Engineer: The target is the divalent-cation tolerance protein CutA from Escherichia coli: MLDEKSSNTASVVVLCTAPDEATAQDLAAKVLAEKLAACATLIPGATSLYYWEGKLEQEYEVQMILKTTVSHQQALLECLKSHHPYQTPELLVLPVTHGDTDYLSWLNASLR

The starting antibody Fv, numbered sequentially along each chain, is: VH: EVTLKESGPALVKPTQTLTLTCTFSGFSLSRRSFHAGWIRQPPGKALEWLANIRGADDKYYNPSLKNRLTISKDTSKNQVVLTMTNMDPVDTATYYCARLRVQHFDVWGQGTMVTVSS VL: DIQMTQSPSSLSASVGDRVTITCLASEDIRHDLAWYQQKPGKAPKLLIYAALFLRSGVPSRFSGSGSGTDYTLTISSLQPEDFATYYCQQGYSVLLTFGGGTKVEIK

Computed backbone of the complex, before any changes:
């Protein structure tokens, strides 16, 4: 049986981390001003653990969750990358497989 | 709290090379989010962007001054350095360093006045 | 280079007046615009970023608007501490440019 699909295949969530709340807010402001995302949720208090140049790093970051559509995702990723202070920022796209119809309608109406 | 302080000579003779330093307090230049620049302002005139430095070695210069400017960082001293060659009296200005966040300057130094005259 | 044309170059106003300052970019800068306030002998201070958003701590009488090439800074009710010079700055290009400034003077 194929997975449920329909109008929801047009929506995506983008994950992006920022070094602090002020930067997360600045990035969110930019992408909202350009109407590349309908919503940006900023979750402070993330601890990121990873190896960088051979060393284990621990960073306190803000997790950003941005909601947009497949048709806007490339422009959103390009905007986030070009404005992000990191050389290689986290930019991951997750498809929305299902969602509330009214919420998804609002999401699409908030974009260009 | 992040603060920036410019230092360098107050007086420079024409043709000499100017070296200015900007010392950061409360922010490490080794962080991945490091991004800073220099701006100058001749007396009574508008602000003019000179150069930016980001991360390890991404550097950008005002095209009208590109051959005269060098920007660098000294992580051990937590300083950003600007060098400007072949100074001329028209280069008399207050020189500011500032931190860039995203695409705007959110923290500025007090500025240092540099006069170029014989 | 992206040229930023700021107008007027100066204006006189009274406390309580609504003041508007405009900034015209030579090409679409997609809201990558900041507004700064500068008082004599002091460094500039950021007021507005991404064309529309107030920096934390800036009074709500300041607002930014516009898109494309045309941007506006508005002070809804001018206060004594607002007499200063205002600059716009584009950040769309990695080669940053400032407007020529607008001096706001007491009438």
């Amino acid at each position: 049986m194929l997975d449920e699909k329909s109008s929801n295949t047009a929506s995506v969530v983008v994950l992006c981390t920022a070094p602090d709340e002020a930067t997360a807010q600045d990035l969110a402001a930019k992408v909202l001003a350009e109407k590349l995302a309908a919503c940006a949720t900023l979750i402070p208090g993330a601890t990121s653990l990873y190896y960088w140049e051979g060393k284990l790093e621990q960073e306190y970051e803000v997790q950003m969750i941005l909601k947009t559509t497949v048709s806007h995702q490339q422009a959103l990723l390009e905007c986030l990358k070009s404005h992000h202070p990191y050389q290689t920022p986290e930019l991951l796209v997750l498809p929305v497989t299902h969602g509330d119809t009214d919420y998804l309608s609002w999401l699409n109406a908030s974009l260009r | 709290e992040v603060t920036l302080k410019e230092s360098g000579p107050a007086l420079v003779k024409p043709t000499q090379t100017l070296t200015l330093t900007c010392t950061f307090s409360g922010f490490s230049l080794s962080r991945r989010s490091f991004h800073a620049g220099w701006i100058r302002q001749p007396p009574g005139k508008a602000l003019e962007w000179l150069a930016n430095i980001r991360g390890a070695d991404d550097k950008y210069y005002n095209p009208s001054l590109k051959n005269r400017l060098t920007i660098s960082k000294d992580t051990s001293k937590n300083q950003v350095v600007l060098t400007m060659t072949n100074m001329d009296p028209v280069d008399t200005a207050t020189y500011y360093c500032a931190r860039l966040r995203v695409q705007h300057f959110d923290v500025w130094g007090q500025g240092t006045m540099v006069t170029v005259s014989s | 280079d992206i040229q930023m044309t700021q107008s007027p170059s100066s204006l006189s106003a009274s406390v309580g007046d609504r003041v508007t300052i405009t900034c015209l970019a030579s090409e679409d800068i997609r809201h990558d615009l900041a507004w700064y306030q500068q008082k004599p002998g002091k460094a500039p201070k950021l007021l507005i970023y991404a064309a529309l958003f107030l920096r934390s701590g800036v009074p709500s009488r300041f607002s930014g608007s516009g898109s494309g090439t045309d941007y506006t800074l508005t002070i809804s009710s001018l206060q004594p501490e607002d007499f200063a010079t205002y600059y716009c700055q584009q950040g769309y290009s990695v080669l940053l440019t400032f407007g020529g400034g607008t001096k706001v003077e007491i009438k």

How does it sit?

Analyst: All structures and binding effects here are computed, not measured. VH R32 forms a salt bridge with target E61, and VH R101 another with target D26. VH V102 rests against target D26, L27 and H83, while VL D32 pairs with target K30.

Engineer: The first step is VH H35→Q, at a position without stable target contact. Would this variant lose grip?

Analyst: No, its predicted grip stays about the same, so the parent sequence stands. Glutamine makes no lasting contact either, and gains and losses elsewhere may cancel.

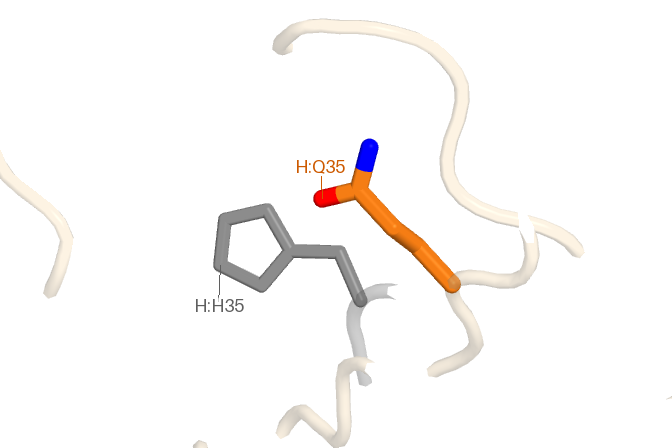
VH H35→Q, with the old side chain gray and the new orange; target residues, blue in close-ups, are too distant to appear. Dashes in these pictures mark polar contacts in a single prediction; the description keeps to bonds found in a majority of the models.

Engineer: VH A56 has no regular partner, and VL R30 hydrogen-bonds through its backbone to target K30. True or false: VH A56→G/VL R30→H would favor binding.

Analyst: False; predicted binding is essentially unaffected, and neither edit is kept. The glycine brushes target E53 and Q87, while histidine preserves the backbone bond, which presumably needs no particular side chain.

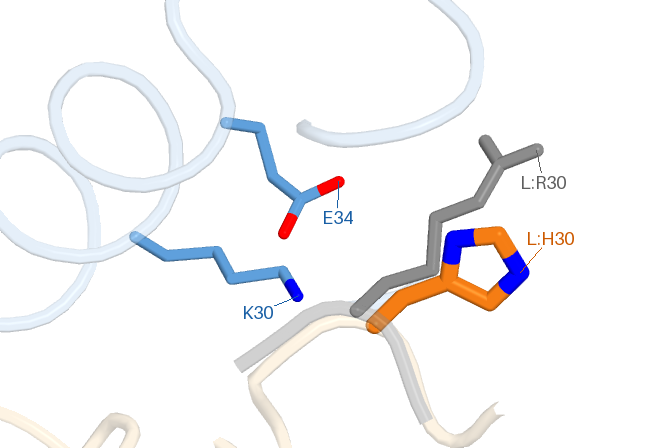
VL R30→H beside target K30 and E34.

Engineer: Besides its salt bridge, VH R32 contacts target Y50 and Y86, while VL F53 lies against target A29. How's binding affected by VH R32→M/VL F53→Y?

Analyst: Very negatively, in the prediction, with no reliable binding arrangement. Methionine removes a charge and tyrosine adds a hydroxyl to a nonpolar contact; either could be responsible.

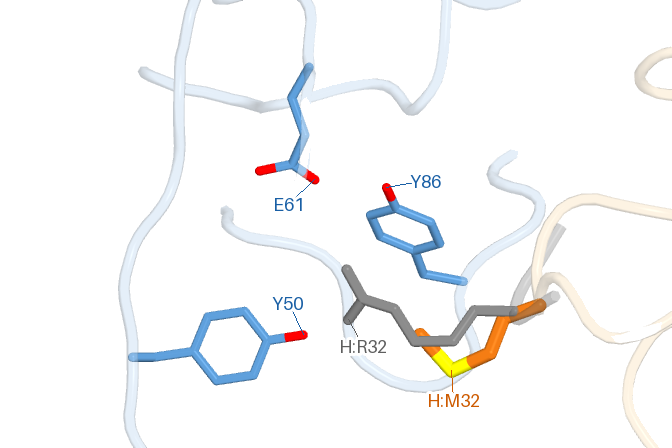
VH R32→M with target Y50, E61 and Y86.

Engineer: VL D32 holds target K30 and H83. VH D58 only grazes target Q87, as VL A50 does target K30 and A33. Can you tell me whether VH D58→L/VL D32→Q/VL A50→E damages the interface?

Analyst: Yes, predicted binding suffers greatly, and the Fv's placement becomes uncertain. Losing the salt bridge to target K30 is a plausible cause, but the edits aren't separated.

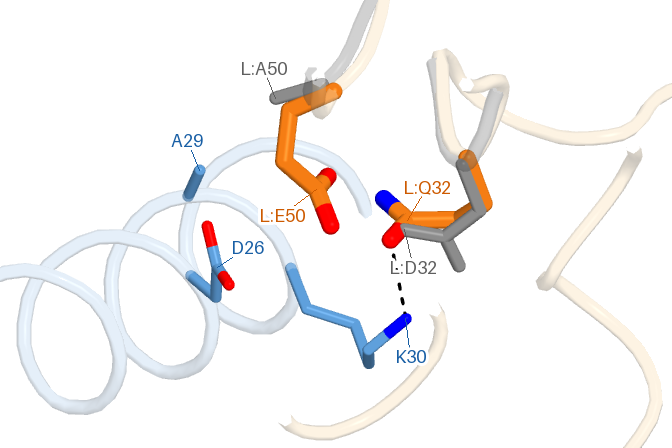
VL D32→Q/VL A50→E near target D26, A29 and K30, with the old binder overlaid on the new pose.

Engineer: VL H31 touches target A33 and hydrogen-bonds to target E34; VL L96 makes no consistent contact. Does VL H31→N/VL L96→W improve binding?

Analyst: No, it makes predicted binding worse. Asparagine merely skims target K30 and E34, and tryptophan finds no partner. The smaller amide may fail to replace the ring's contacts, though the tryptophan could act indirectly.

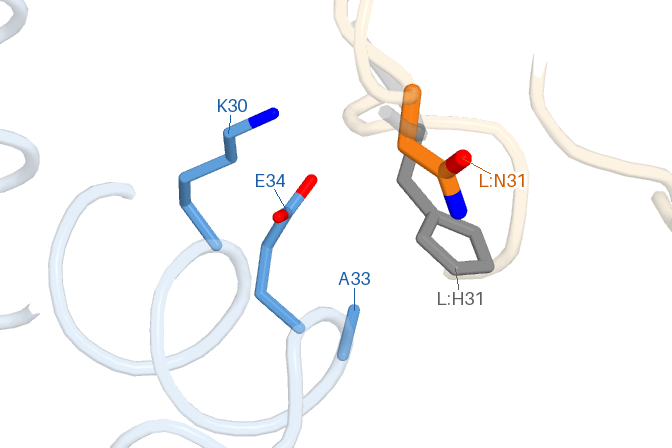
VL H31→N with target K30, A33 and E34.

Engineer: VL D32→Y replaces the aspartate that salt-bridges target K30 and hydrogen-bonds to target H83. Would the Fv lose grip?

Analyst: Yes, its modelled grip loosens sharply, leaving no trustworthy pose. This single edit suggests that a bulky, neutral ring cannot stand in for a compact carboxylate beside that lysine.

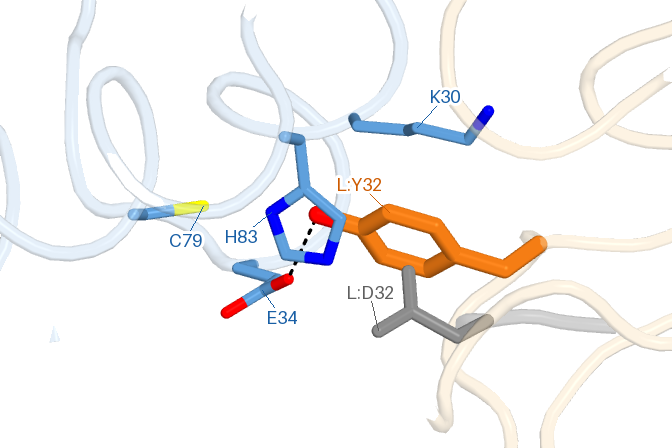
VL D32→Y among target K30, E34, C79 and H83.

Engineer: VH S33 sits against target P19 and P85, VH H104 hydrogen-bonds to target D26, and VL R30 has its backbone bond. True or false: VH S33→R/VH H104→Y/VL R30→Y would favor binding.

Analyst: False; it is predicted to disfavor binding strongly, and no convincing complex emerges. Arginine may be too large beside the prolines, but the tyrosines could share the blame.

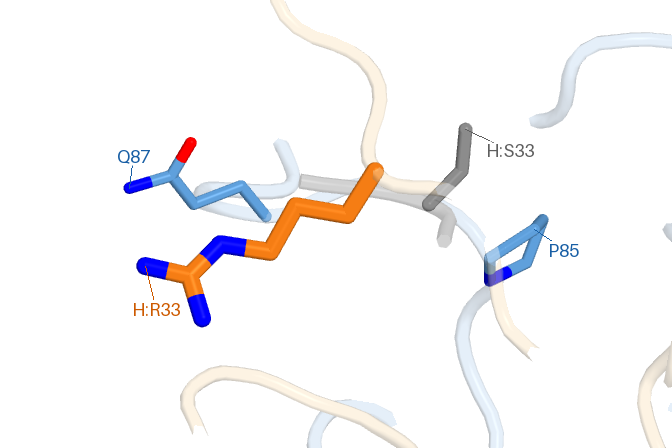
VH S33→R near target P85 and Q87, with the old binder overlaid on the new pose.

Engineer: VH R31 just reaches target P19, and VL R30 still bonds to target K30. How's binding affected by VH R31→S/VL R30→H?

Analyst: Positively, though the predicted gain is slight, and this becomes the parent sequence. Serine has no stable contact. Histidine keeps the backbone bond and adds a hydrogen bond to target E34, while VL A50 settles against target A29. These contacts may help, but the same histidine was part of a neutral pair earlier.

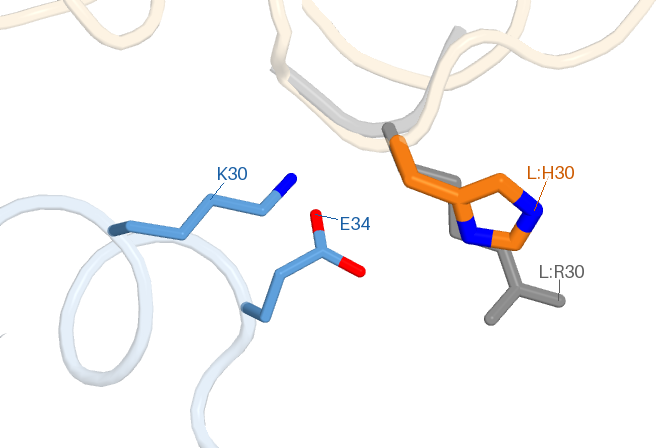
VL R30→H with target K30 and E34.

Engineer: VH S33→V/VL H31→K/VL F53→H changes residues that started out against the target's prolines, its A33 and E34, and its A29, respectively. Does that damage the interface?

Analyst: Yes, binding is expected to suffer badly, with no dependable pose to inspect. Valine removes a hydroxyl and the other edits alter ring contacts with the helix, so several losses may combine.

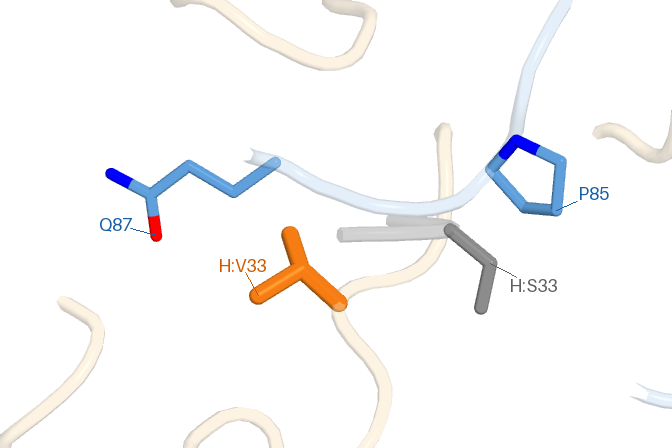
VH S33→V near target P85 and Q87, with the old binder overlaid on the new pose.

Engineer: VH H35→Q/VH A56→G/VL L95→S involves only residues without lasting target contact. Does it improve binding?

Analyst: Yes, predicted binding improves, and all three enter the parent sequence. None engages the target, but VH R101 gains a hydrogen bond to the backbone of target A22, while VH H104 loses its bond to target D26. Loop adjustment is possible. Both VH edits appeared in neutral steps, but on an earlier parent, so the serine's role isn't isolated.

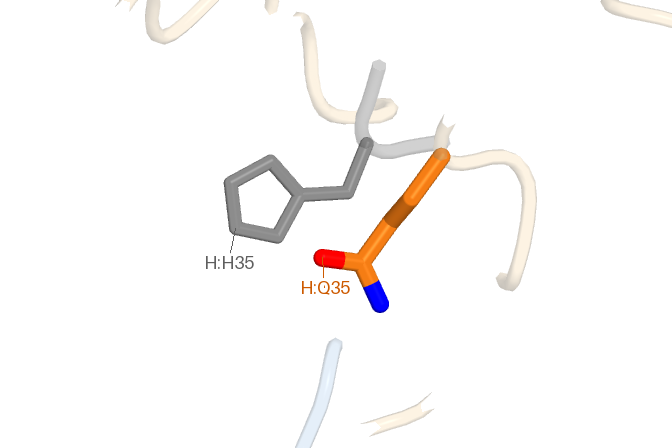
VH H35→Q, with no target residue near enough to draw.

Engineer: VL V94 also lacks a steady partner. Would a VL V94→G variant lose grip?

Analyst: No, its computed grip is about the same, and valine stays. Glycine makes no regular contact either, suggesting this side chain contributes little.

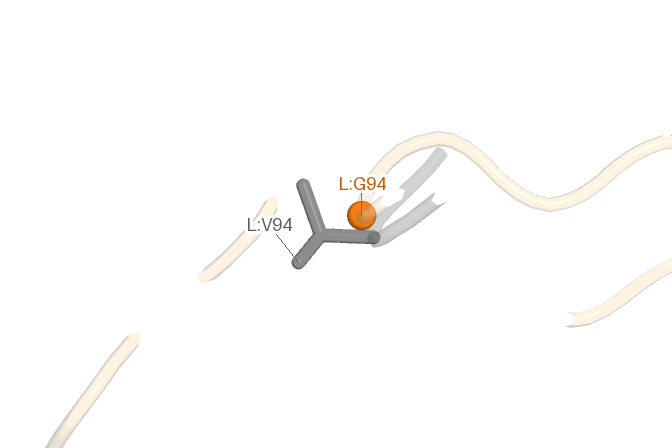
VL V94→G, with no target residue in drawing range.

Engineer: VH R32 now salt-bridges target E59 and E61 and hydrogen-bonds to target Y86; VH R54 brushes target H84 and P85. True or false: VH R32→V/VH R54→L would favor binding.

Analyst: False; predicted binding hardly changes, and the parent sequence stands. Valine nestles against target P19 and Y86, while leucine has no stable contact. Nonpolar packing may offset the lost salt bridges, so the earlier setback involving methionine is hard to blame on charge alone.

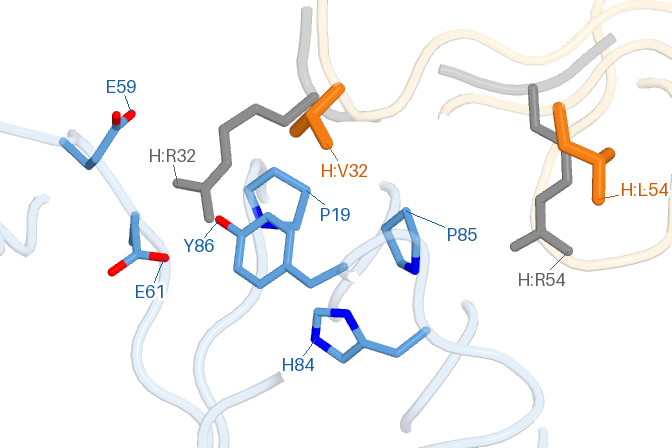
VH R32→V/VH R54→L with target P19, E59, E61, H84, P85 and Y86.

Engineer: VH G55 has no consistent target contact. How's binding affected by VH G55→Y?

Analyst: Positively, according to the prediction, and the edit joins the parent sequence. Tyrosine makes no steady contact itself, though VL H31 now leans against target E34. Replacing glycine might restrain the loop, but the contacts don't fully explain the gain.

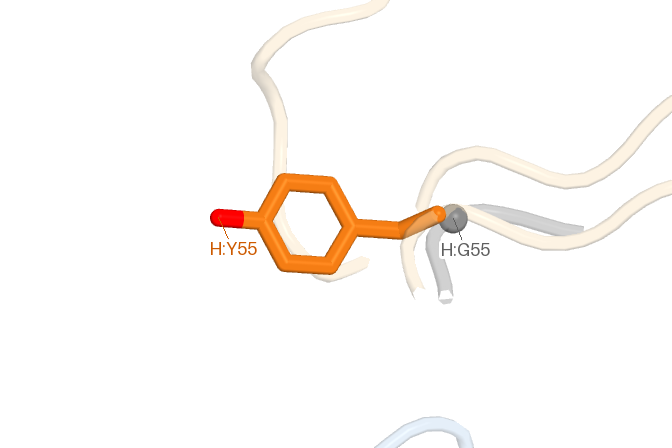
VH G55→Y, with no target residue close enough to show.

Engineer: VL H30 currently has just its backbone bond to target K30. Can you tell me whether reverting it, VL H30→R, damages the interface?

Analyst: No, predicted binding holds, and histidine stays. Arginine retains that bond and forms a salt bridge with target E34, but also approaches target R112. Attraction and repulsion may balance.

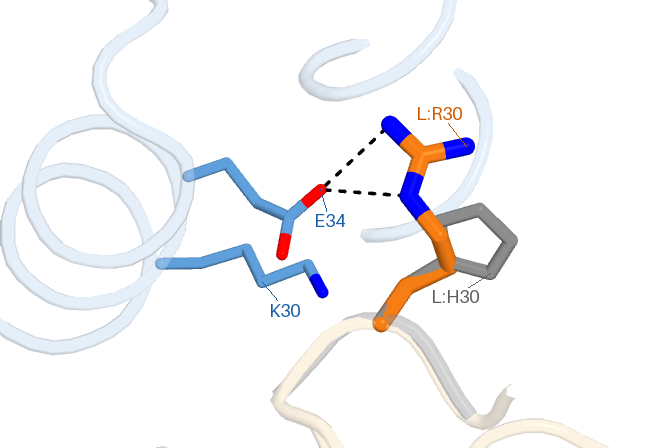
VL H30→R beside target K30 and E34.

Engineer: VH R101 lies against target A22 and D26, bonding to the former's backbone and salt-bridging the latter. Does VH R101→Y improve binding?

Analyst: No, it makes predicted binding far worse, and the Fv cannot be placed reliably. Tyrosine lacks the positive charge and probably cannot reproduce arginine's hold on both residues.

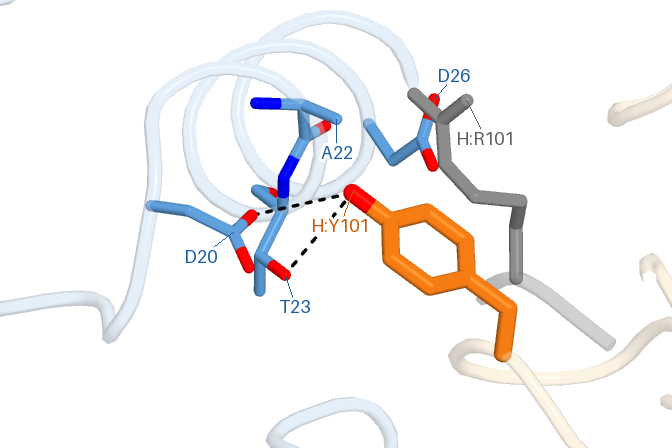
VH R101→Y with target D20, A22, T23 and D26.

Engineer: VH F34 has no stable contact, and VH Q103 now only grazes target H83. Would VH F34→M/VH Q103→L cost any grip?

Analyst: Yes, the modelled grip loosens. Leucine presses against target H83, but packing is lost between VH S33 and target P19, VH V102 and target L27, and VL H31 and target E34. Either edit may shift the loops.

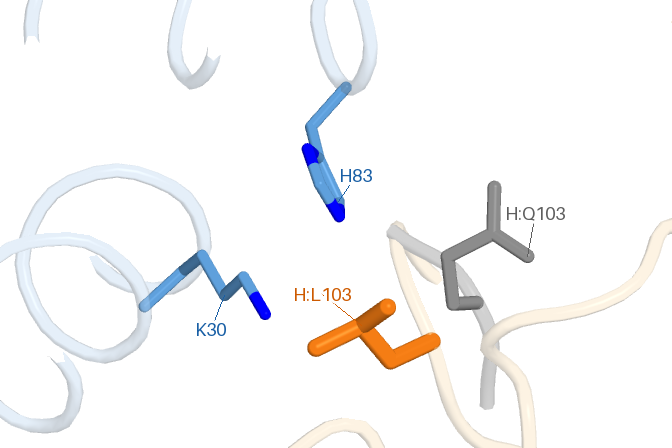
VH Q103→L near target K30 and H83.

Engineer: Which design comes out best?

Analyst: The one carrying VH R31→S/H35→Q/G55→Y/A56→G and VL R30→H/L95→S. It is predicted to bind far better than the start, with moderate confidence in its interface: VH: EVTLKESGPALVKPTQTLTLTCTFSGFSLSSRSFQAGWIRQPPGKALEWLANIRYGDDKYYNPSLKNRLTISKDTSKNQVVLTMTNMDPVDTATYYCARLRVQHFDVWGQGTMVTVSS VL: DIQMTQSPSSLSASVGDRVTITCLASEDIHHDLAWYQQKPGKAPKLLIYAALFLRSGVPSRFSGSGSGTDYTLTISSLQPEDFATYYCQQGYSVSLTFGGGTKVEIK

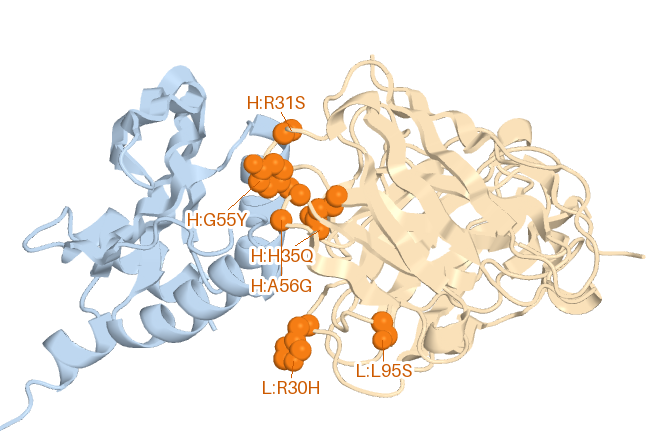
The whole final complex, with the target pale blue, the binder pale orange and side chains changed from the start as orange spheres.

Engineer: So what does CutA want from a binder?

Analyst: The predictions favor complementary charges along its helix: arginine at VH 101 for target D26, and aspartate at VL 32 for target K30 and H83. Around them, they favor retaining nonpolar VH V102 against target L27, the VL F53 ring over target A29 and A33, VL H31 bonded to target E34, and small, polar VH S33 beside target P19 and D20, although no single edit tests these.

VL 30 accepts histidine or arginine, and VH 32 appears to tolerate valine. The clearer predicted gains come from positions without direct contact, including tyrosine at VH 55. The predictions argue against tyrosine at either charged anchor and, less certainly, against adding one hydrophobic contact at the expense of the surrounding packing.